# Antibody Fv replacements against an AraC family regulator

The surface covered by the binder combined a helical face, rich in aromatic and aliphatic side chains, with a C-terminal tail. It belonged to an AraC family transcriptional regulator from Pseudomonadota, of which the sequence below may be a single domain.

Target sequence: MALRKFHEDPARAWSVAQLAREAALSRSGFFERFSRVMGVSPMTYLLTWRMALAKQWLCQDKMAVSEVAQRTGYGSSSTFTVAFTRHTGVSPARYGRTKTPVIAAG

Starting antibody Fv, heavy (VH) and light (VL) chains: VH: QVQLQQSGPELVKPGASVKISCKASGYFFTFFYWNWVKQRPGQGLEWIGRINPFNGKVNYSEKFKGKATLTADKSSSTAYMHLSSLTSVDSAVYFCARTHLIPIKGGNGPYWGQGTSVTVSS VL: DILLTQSPAILSVSPGERVSLSCRASQSISDYLHWYQQRTNGSPRPLIKYASTLVSGIPSRFSGSGSGTDFTLNINSVESEDIADYFCQQINSLPLTFGAGTKLELK

Co-folded model of the target and the binder:
């Protein structure tokens, strides 16, 4: 699948246009099919995927917040921290100390 | 609509093996876990395991290690479960189910196949 | 393994009644719980995801609540088509597990 790099390279500045090209679809065609199959937009999915990896890296790997920010494609620890806190309700530092990763089957 | 089409009923003798298929319609086969669930007549549901076809990783329930083997074929969008050394306790309906790789509120599914009946008769 | 205990095992109700089905987890699972309906000879049908999110296409008479260890599925006015088994499933930890179910019957 042309999209295998999407899951393997979460730091890349993916856009709907790039994802559509990798899937050999028009931008609107990709957006429509992805949204119908997944139930969320491509960019919502990417955010959720990045945050799921961040949770695992913070909790299981005990990775530093700055490195998690880089690996999830954020320009700074502060930008990542705002996004993570908005998504989870808890700062990355606190999350890494107090939460166990969830193994989910959506 | 997403449809998961499972292979037909199996009637087999003790000691035999079976391979059940679950064919997905639509796109993005590798974006999902493909789960397998057992249900004996009049009984509840038992999770067997799941496969991530993107990377081939499988998680098994400990009870089913050595009994079930999960595989996936990306080119045909088909998940498979192989059951070995069948005995009467393996007689059940087996379901496949498609779930997201991560928790997504607002996401579609989970979706379930119609079930495959396996009957082991002596 | 996380044990899910459903009660009652069998619930007999009259049409139009409000019912509540219980699912209790042996340890906290946050809101990582799904509810399913299964009619005779049918596949599990998702009703509620993540404790409280109604699945698209499911009638609004179904609702779910709870977090942590105690969860409830509500049907605010039972209809004859609701006669089925109801199962909870936790997705917090591997192995994924199901409750034993509640059988809903009409009086």
């Amino acid at each position: 699948m042309a999209l295998r790099k999407f899951h393997e390279d979460p730091a890349r500045a993916w856009s709907v246009a790039q994802l559509a090209r990798e899937a050999a679809l028009s931008r609107s065609g990709f957006f429509e099919r992805f949204s119908r199959v997944m139930g969320v937009s491509p960019m919502t999915y990417l955010l959720t995927w990045r945050m799921a990896l961040a949770k695992q890296w913070l909790c299981q790997d005990k990775m530093a917040v700055s490195e998690v920010a880089q690996r999830t494609g954020y320009g700074s620890s502060s930008t990542f921290t705002v996004a993570f806190t908005r998504h989870t309700g808890v700062s990355p530092a606190r999350y890494g100390r107090t939460k166990t990763p969830v193994i989910a089957a959506g | 609509q997403v449809q998961l089409q499972q292979s037909g009923p199996e009637l087999v003798k003790p000691g035999a093996s079976v391979k059940i298929s679950c064919k997905a319609s639509g796109y993005f086969f590798t974006f999902f876990y493909w789960n397998w669930v057992k249900q004996r007549p009049g009984q509840g549901l038992e999770w067997i395991g799941r496969i991530n076809p993107f990377n081939g990783k499988v998680n098994y329930s400990e009870k089913f290690k050595g009994k079930a083997t999960l595989t996936a074929d990306k080119s045909s969008s088909t998940a498979y479960m192989h059951l070995s050394s069948l005995t009467s306790v393996d007689s059940a309906v087996y379901f496949c189910a498609r779930t997201h790789l991560i928790p997504i509120k607002g996401g579609n599914g989970p979706y379930w196949g119609q079930g495959t009946s396996v009957t082991v008769s002596s | 393994d996380i044990l899910l205990t459903q009660s009652p095992a069998i619930l007999s109700v009259s049409p139009g009644e409000r019912v509540s089905l219980s699912c209790r987890a042996s340890q906290s699972i946050s809101d990582y719980l799904h509810w399913y309906q299964q009619r005779t000879n049918g596949s599990p049908r998702p009703l509620i995801k993540y404790a409280s999110t109604l699945v698209s296409g499911i009638p609004s008479r179904f609702s779910g609540s709870g977090s942590g260890t105690d969860f409830t599925l509500n049907i605010n006015s039972v209809e004859s088509e609701d006669i089925a088994d109801y199962f909870c499933q936790q997705i917090n930890s591997l192995p994924l597990t199901f409750g034993a179910g509640t059988k809903l019957e009409l009086k």

Numbering ran sequentially along each chain and followed no antibody scheme. All structures and changes in binding were computed, not measured, and may be mistaken. Each mutant was built on and compared with the current lead, the best design up to that point.

## 1. Heavy F28->W / heavy G107->S / light Y32->L

Predicted affinity fell with heavy F28->W / heavy G107->S / light Y32->L, and the starting design remained the current lead. In CDR-H1, tryptophan kept the contacts of heavy F28 with target L3, R33, F34 and V37 but lost target F30. Nearby, heavy F31 lost target F6, F34 and Y45, suggesting that the larger ring had displaced the loop. Light L32 gave up the tyrosine's contact with target V102, while heavy S107 stayed peripheral. No single replacement could be blamed.

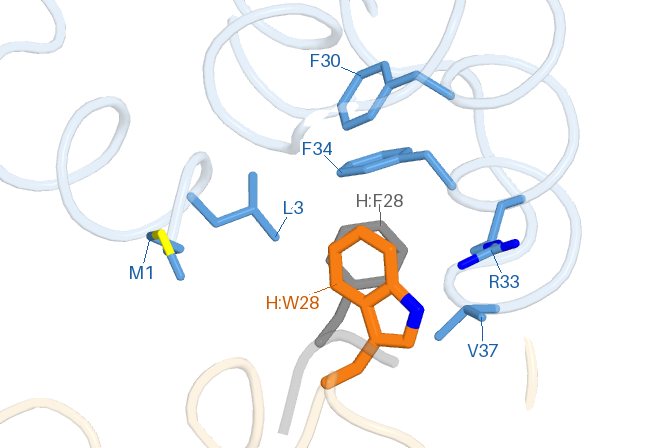
Heavy F28->W near target L3, F30, R33, F34 and V37, with the old side chain gray, the new one orange and target residues blue. Dashes in these pictures mark polar contacts in a single prediction; the text goes by what most predictions agree on, which may be fewer bonds.

## 2. Heavy I102->L

The heavy I102->L mutant had lower predicted affinity and was dropped. In CDR-H3, isoleucine had rested against target Y45, T48, W49 and A52, and leucine kept all but A52. The two side chains are isomers, so the loss probably reflected where they branch.

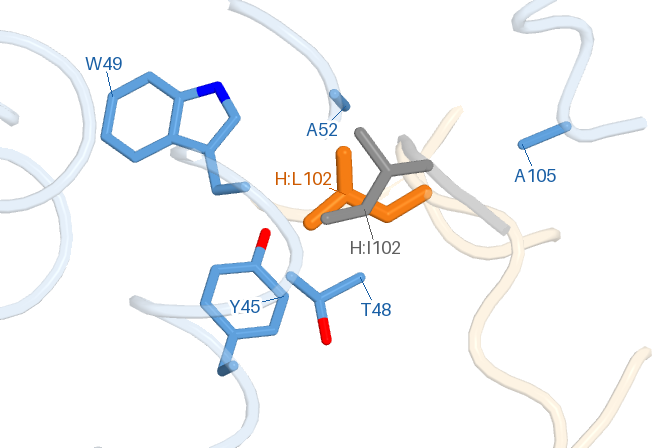
Heavy I102->L beside target Y45, T48, W49 and A52.

## 3. Light N92->Y

Light N92->Y left predicted affinity about the same, so the current lead stood. The CDR-L3 asparagine had formed a backbone-to-backbone hydrogen bond with target I103, whereas tyrosine only grazed target V102 and I103. That bond appeared to be dispensable in this setting.

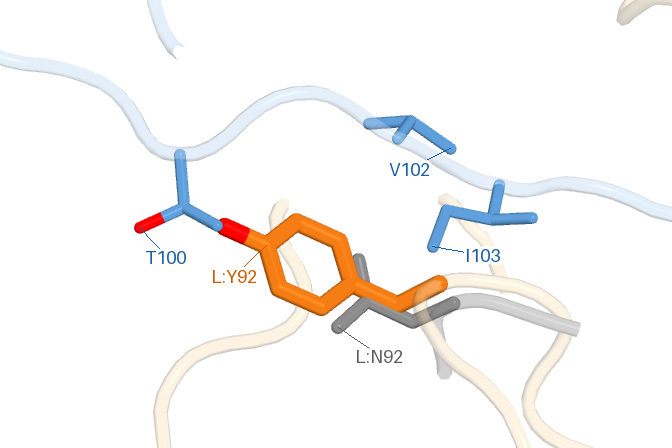
Light N92->Y alongside target T100, V102 and I103.

## 4. Heavy F54->S

With heavy F54->S, predicted affinity rose, and the mutant became the current lead. The CDR-H2 phenylalanine had lain against target R4, H7 and E8, while serine made no consistent contact. Lost contacts alone did not explain a gain. Possibly this charged, polar patch was better left open to water than covered by a hydrophobic ring.

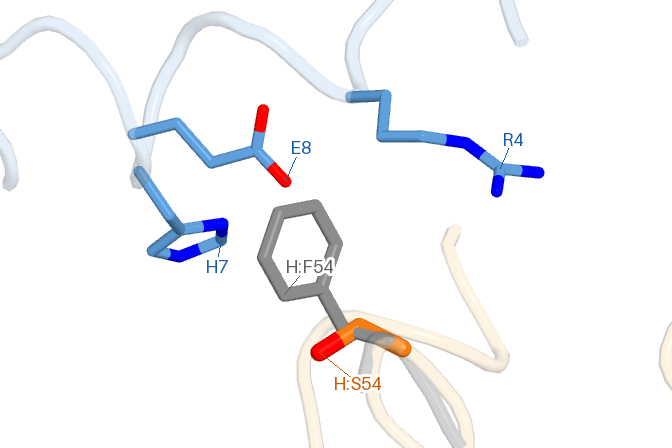
Heavy F54->S with target R4, H7 and E8.

## 5. Heavy F32->R

Predicted affinity was far lower after heavy F32->R, which was discarded. Phenylalanine had covered target V37 and M38, but arginine held only M38, and heavy I102 also lost target A52. These nonpolar target side chains probably offered little compensation for stripping water from a charged group.

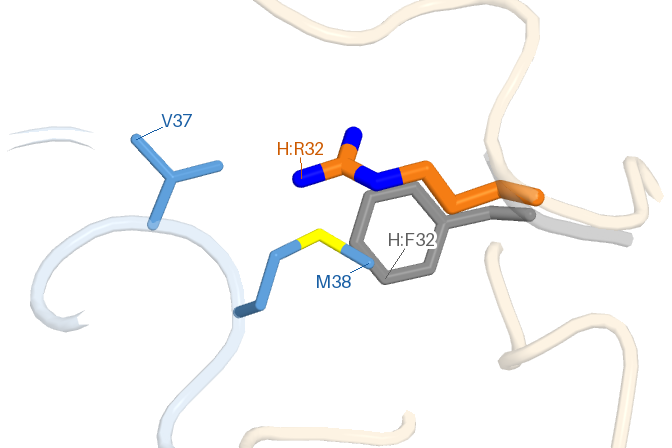
Heavy F32->R next to target V37 and M38.

## 6. Heavy T99->I / heavy P103->R / light Y50->T

The combination heavy T99->I / heavy P103->R / light Y50->T gave lower predicted affinity and was not kept. Heavy P103 had sat against I103 and A105 in the target's tail, whereas arginine only brushed target T48, A104 and A105. Heavy I99 retained threonine's contact with target G106, but light T50 lost tyrosine's faint one, and the hydrogen bond from light H34 to that residue's backbone disappeared. Heavy Y27 gained target M1. A looser hold on the tail was a plausible cause, though the replacements were not separated.

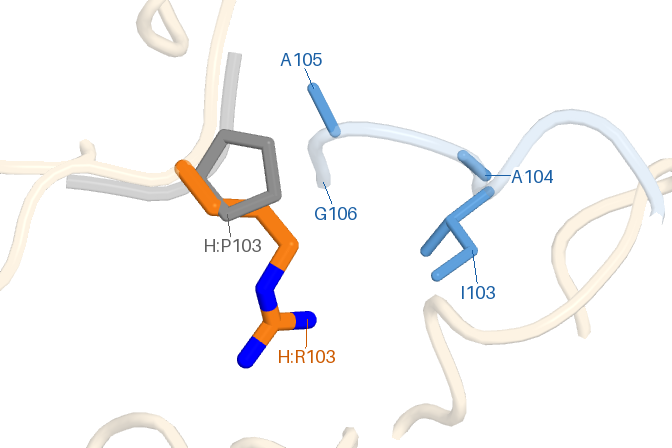
Heavy P103->R near target I103, A104, A105 and G106.

## 7. Heavy L101->N / heavy G107->V / light S93->L

Predicted affinity fell steeply for heavy L101->N / heavy G107->V / light S93->L, leaving the current lead in place. Heavy L101 had leaned on target H7 and W49, and asparagine exchanged that packing for a hydrogen bond to target Y45. Heavy V107 pressed against target V40, which glycine had only skimmed, while light L93 remained marginal. Heavy I102 lost target A52. Either a polar group among aromatic rings or the loss of a flexible glycine could have unsettled CDR-H3.

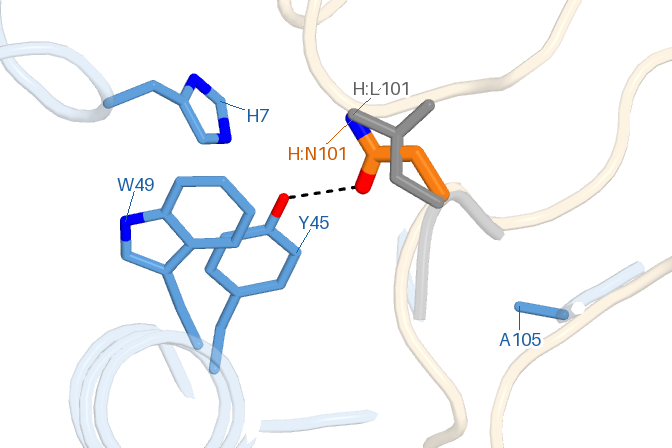
Heavy L101->N among target H7, Y45 and W49.

## 8. Heavy I102->L

Repeated on the current lead carrying heavy S54, heavy I102->L again gave lower predicted affinity and was rejected. Leucine kept target T48 and W49 and added Y45, but once more missed A52. At the tail, heavy R50 gained a hydrogen bond to the backbone of target A105, while light H34 lost its bond to target G106. Both leucine mutants thus pointed to the value of reaching target A52.

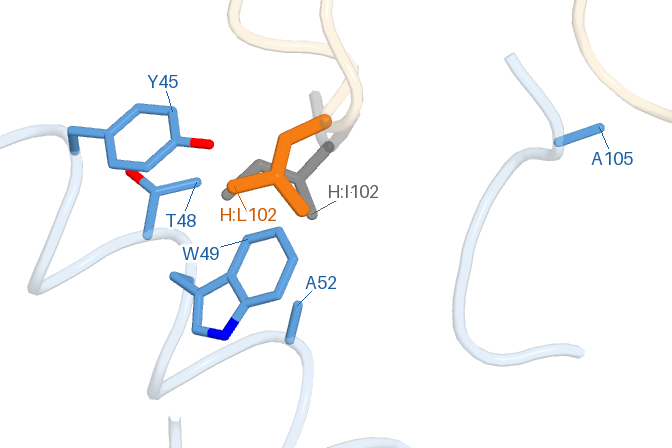
Heavy I102->L with target Y45, T48, W49 and A52.

## 9. Heavy Y27->G / heavy I104->L / light N92->Y

Predicted affinity was higher for heavy Y27->G / heavy I104->L / light N92->Y, and all three passed into the current lead. Glycine gave up the packing and hydrogen bond of heavy Y27 with target R33, while neighbouring heavy F28 gained target M1. Heavy L104 kept isoleucine's contacts with target V40 and Y45 and added T48. Light N92, by then bonded backbone to backbone with target A104, gave way to a tyrosine resting on target P101. Heavy H100 lost its hydrogen bond to the backbone of target M38.

Added nonpolar packing may have outweighed the lost bonds. Light N92->Y had been neutral alone in an earlier background, but the gain could not be assigned to any one replacement.

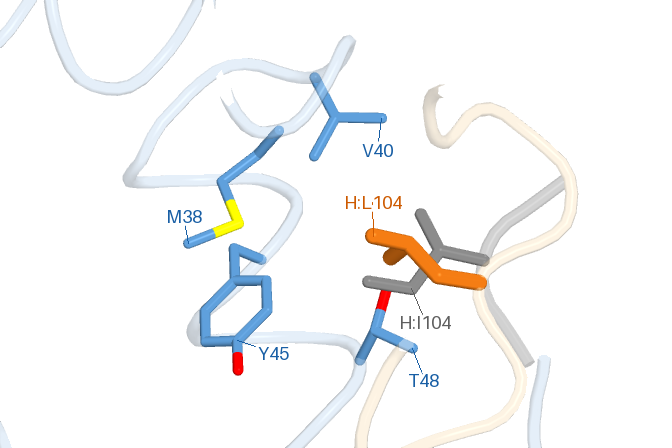
Heavy I104->L beside target M38, V40, Y45 and T48.

## 10. Heavy F32->M

Heavy F32->M brought a large fall in predicted affinity and was set aside. Like arginine, methionine kept target M38 and lost V37. Heavy F28 also came away from target M1, F30 and R33, although heavy F31 gained target R4. Since an uncharged, hydrophobic replacement also fared badly, the position seemed to need the flat, rigid ring, perhaps to brace CDR-H1 as well as to cover target V37.

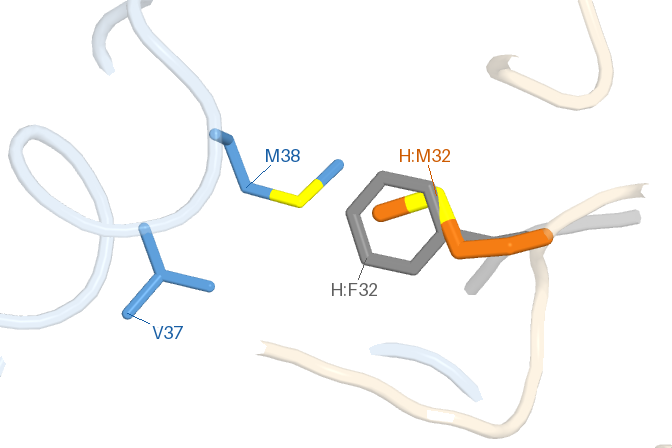
Heavy F32->M near target V37 and M38.

## 11. Heavy I102->F

Predicted affinity rose with heavy I102->F, making this mutant the current lead. Phenylalanine met the same target residues as isoleucine: Y45, T48, W49 and A52. Adjacent heavy L101 switched from target W49 to H7. The ring probably filled this partly aromatic site more completely, while preserving the reach to target A52 that leucine had lacked.

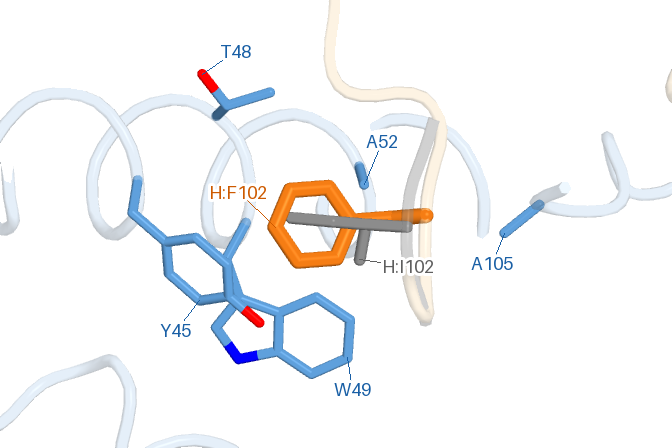
Heavy I102->F among target Y45, T48, W49 and A52.

## 12. Light S93->T

After light S93->T, predicted affinity was essentially unchanged, and serine was retained. Serine had made only glancing contact with target P101, V102 and A104, and threonine did likewise with the last two. The extra methyl group apparently found little to cover.

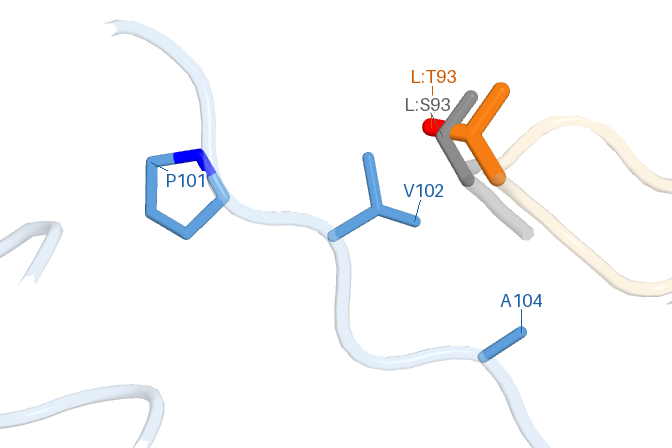
Light S93->T alongside target P101, V102 and A104.

## 13. Heavy F31->L / heavy F102->I / light V55->E

The mutant heavy F31->L / heavy F102->I / light V55->E had much lower predicted affinity and was abandoned. Heavy F31 had nestled among target L3, F6, H7, F34, M38 and Y45, and leucine lost the aromatic partners F6, F34 and Y45. Heavy F28 also lost target M1, F30 and M38, while heavy L101 regained target W49. Heavy position 102 kept its partners, and light position 55 made no lasting contact with either side chain.

Reversing the earlier gain at heavy position 102 probably explained part of the fall. A poorly filled pocket around heavy L31 was another likely contributor, though it was not tested alone.

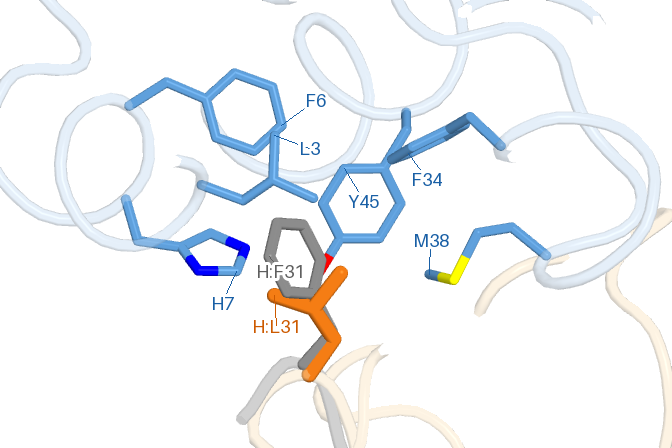
Heavy F31->L with target L3, F6, H7, F34, M38 and Y45.

## 14. Heavy L101->I

Predicted affinity held roughly steady with heavy L101->I, which was not carried forward. Isoleucine kept leucine's contact with target H7 and added W49, and heavy N108 picked up target G39. The site seemed to accept either branched hydrophobic residue, with no evident benefit from the added contacts.

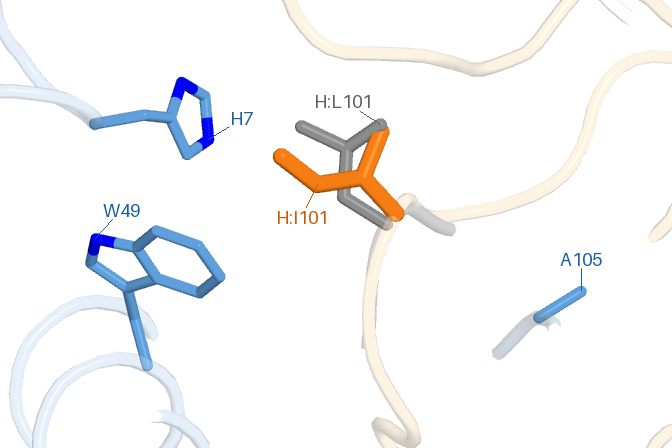
Heavy L101->I near target H7, W49 and A105.

## 15. Heavy G106->F

Heavy G106->F made little difference to predicted affinity, and the current lead kept its glycine. That residue had skirted target M38, G39 and V40, and phenylalanine merely brushed the last two. Heavy N108 gained target G39, but the new ring itself appeared to find no pocket.

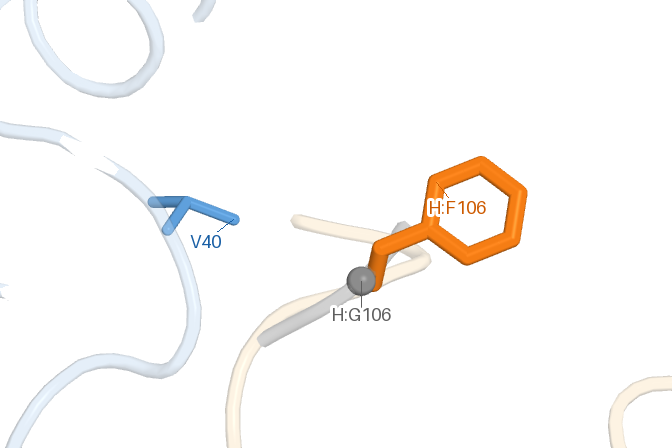
Heavy G106->F beside target V40.

## 16. Heavy G106->M

For heavy G106->M, predicted affinity stayed about level, and the replacement was not adopted. Methionine kept glycine's faint contacts with target G39 and V40 and lost the one with M38. Tolerance of both a ring and a flexible chain suggested that this position faced mostly toward solvent.

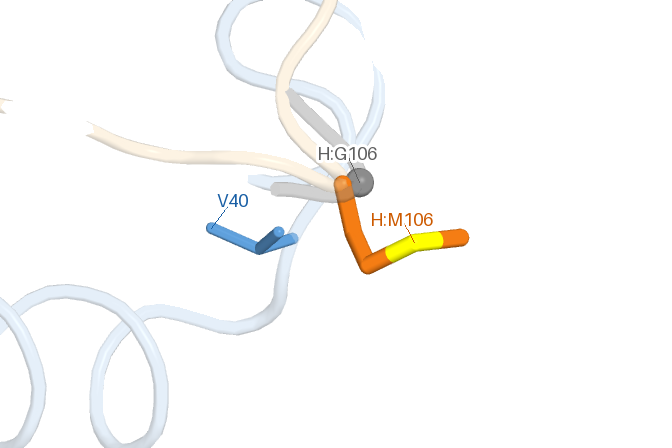
Heavy G106->M next to target V40.

## The final design

Mutant 11 was the best overall, with far higher predicted affinity than the starting design and a confidently modelled interface. It carried heavy Y27->G / heavy F54->S / heavy I102->F / heavy I104->L / light N92->Y.

Final sequences: VH: QVQLQQSGPELVKPGASVKISCKASGGFFTFFYWNWVKQRPGQGLEWIGRINPSNGKVNYSEKFKGKATLTADKSSSTAYMHLSSLTSVDSAVYFCARTHLFPLKGGNGPYWGQGTSVTVSS VL: DILLTQSPAILSVSPGERVSLSCRASQSISDYLHWYQQRTNGSPRPLIKYASTLVSGIPSRFSGSGSGTDFTLNINSVESEDIADYFCQQIYSLPLTFGAGTKLELK

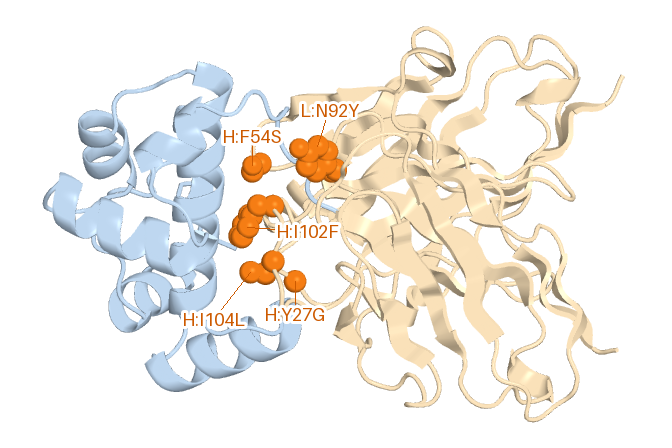
The whole final complex, with the target pale blue, the binder pale orange and side chains that differ from the start as orange spheres.

## What this target wanted from a binder

The predictions favored phenylalanines on the target's hydrophobic helical face. In CDR-H1, heavy F28 covered the patch around target F30, F34 and V37, heavy F31 reached target F6, F34 and Y45, and heavy F32 lay over target V37 and M38. In CDR-H3, heavy F102 spanned target Y45, T48, W49 and A52. Single replacements supported the ring at heavy positions 32 and 102, whereas the evidence at heavy 28 and 31 came from combined mutants.

Around this core, the favored design had branched hydrophobic residues at heavy positions 101 and 104, and heavy N108 hydrogen-bonded to the backbone of target R36, V37 and M38. The tail was held mainly by light Y32, H34, I91, Y92 and L94, through packing and bonds to its backbone. Near target R4 and E8, a small polar serine at heavy position 54 was preferred to phenylalanine.

The predictions argued against arginine or methionine at heavy position 32 and leucine at heavy 102. Less directly, they discouraged enlarging heavy F28, shrinking heavy F31, making heavy L101 polar or loosening the hold on the tail. Added bulk at heavy 106 or light 93 brought no predicted gain, which suggested that a larger side chain helped only where the target offered a matching surface.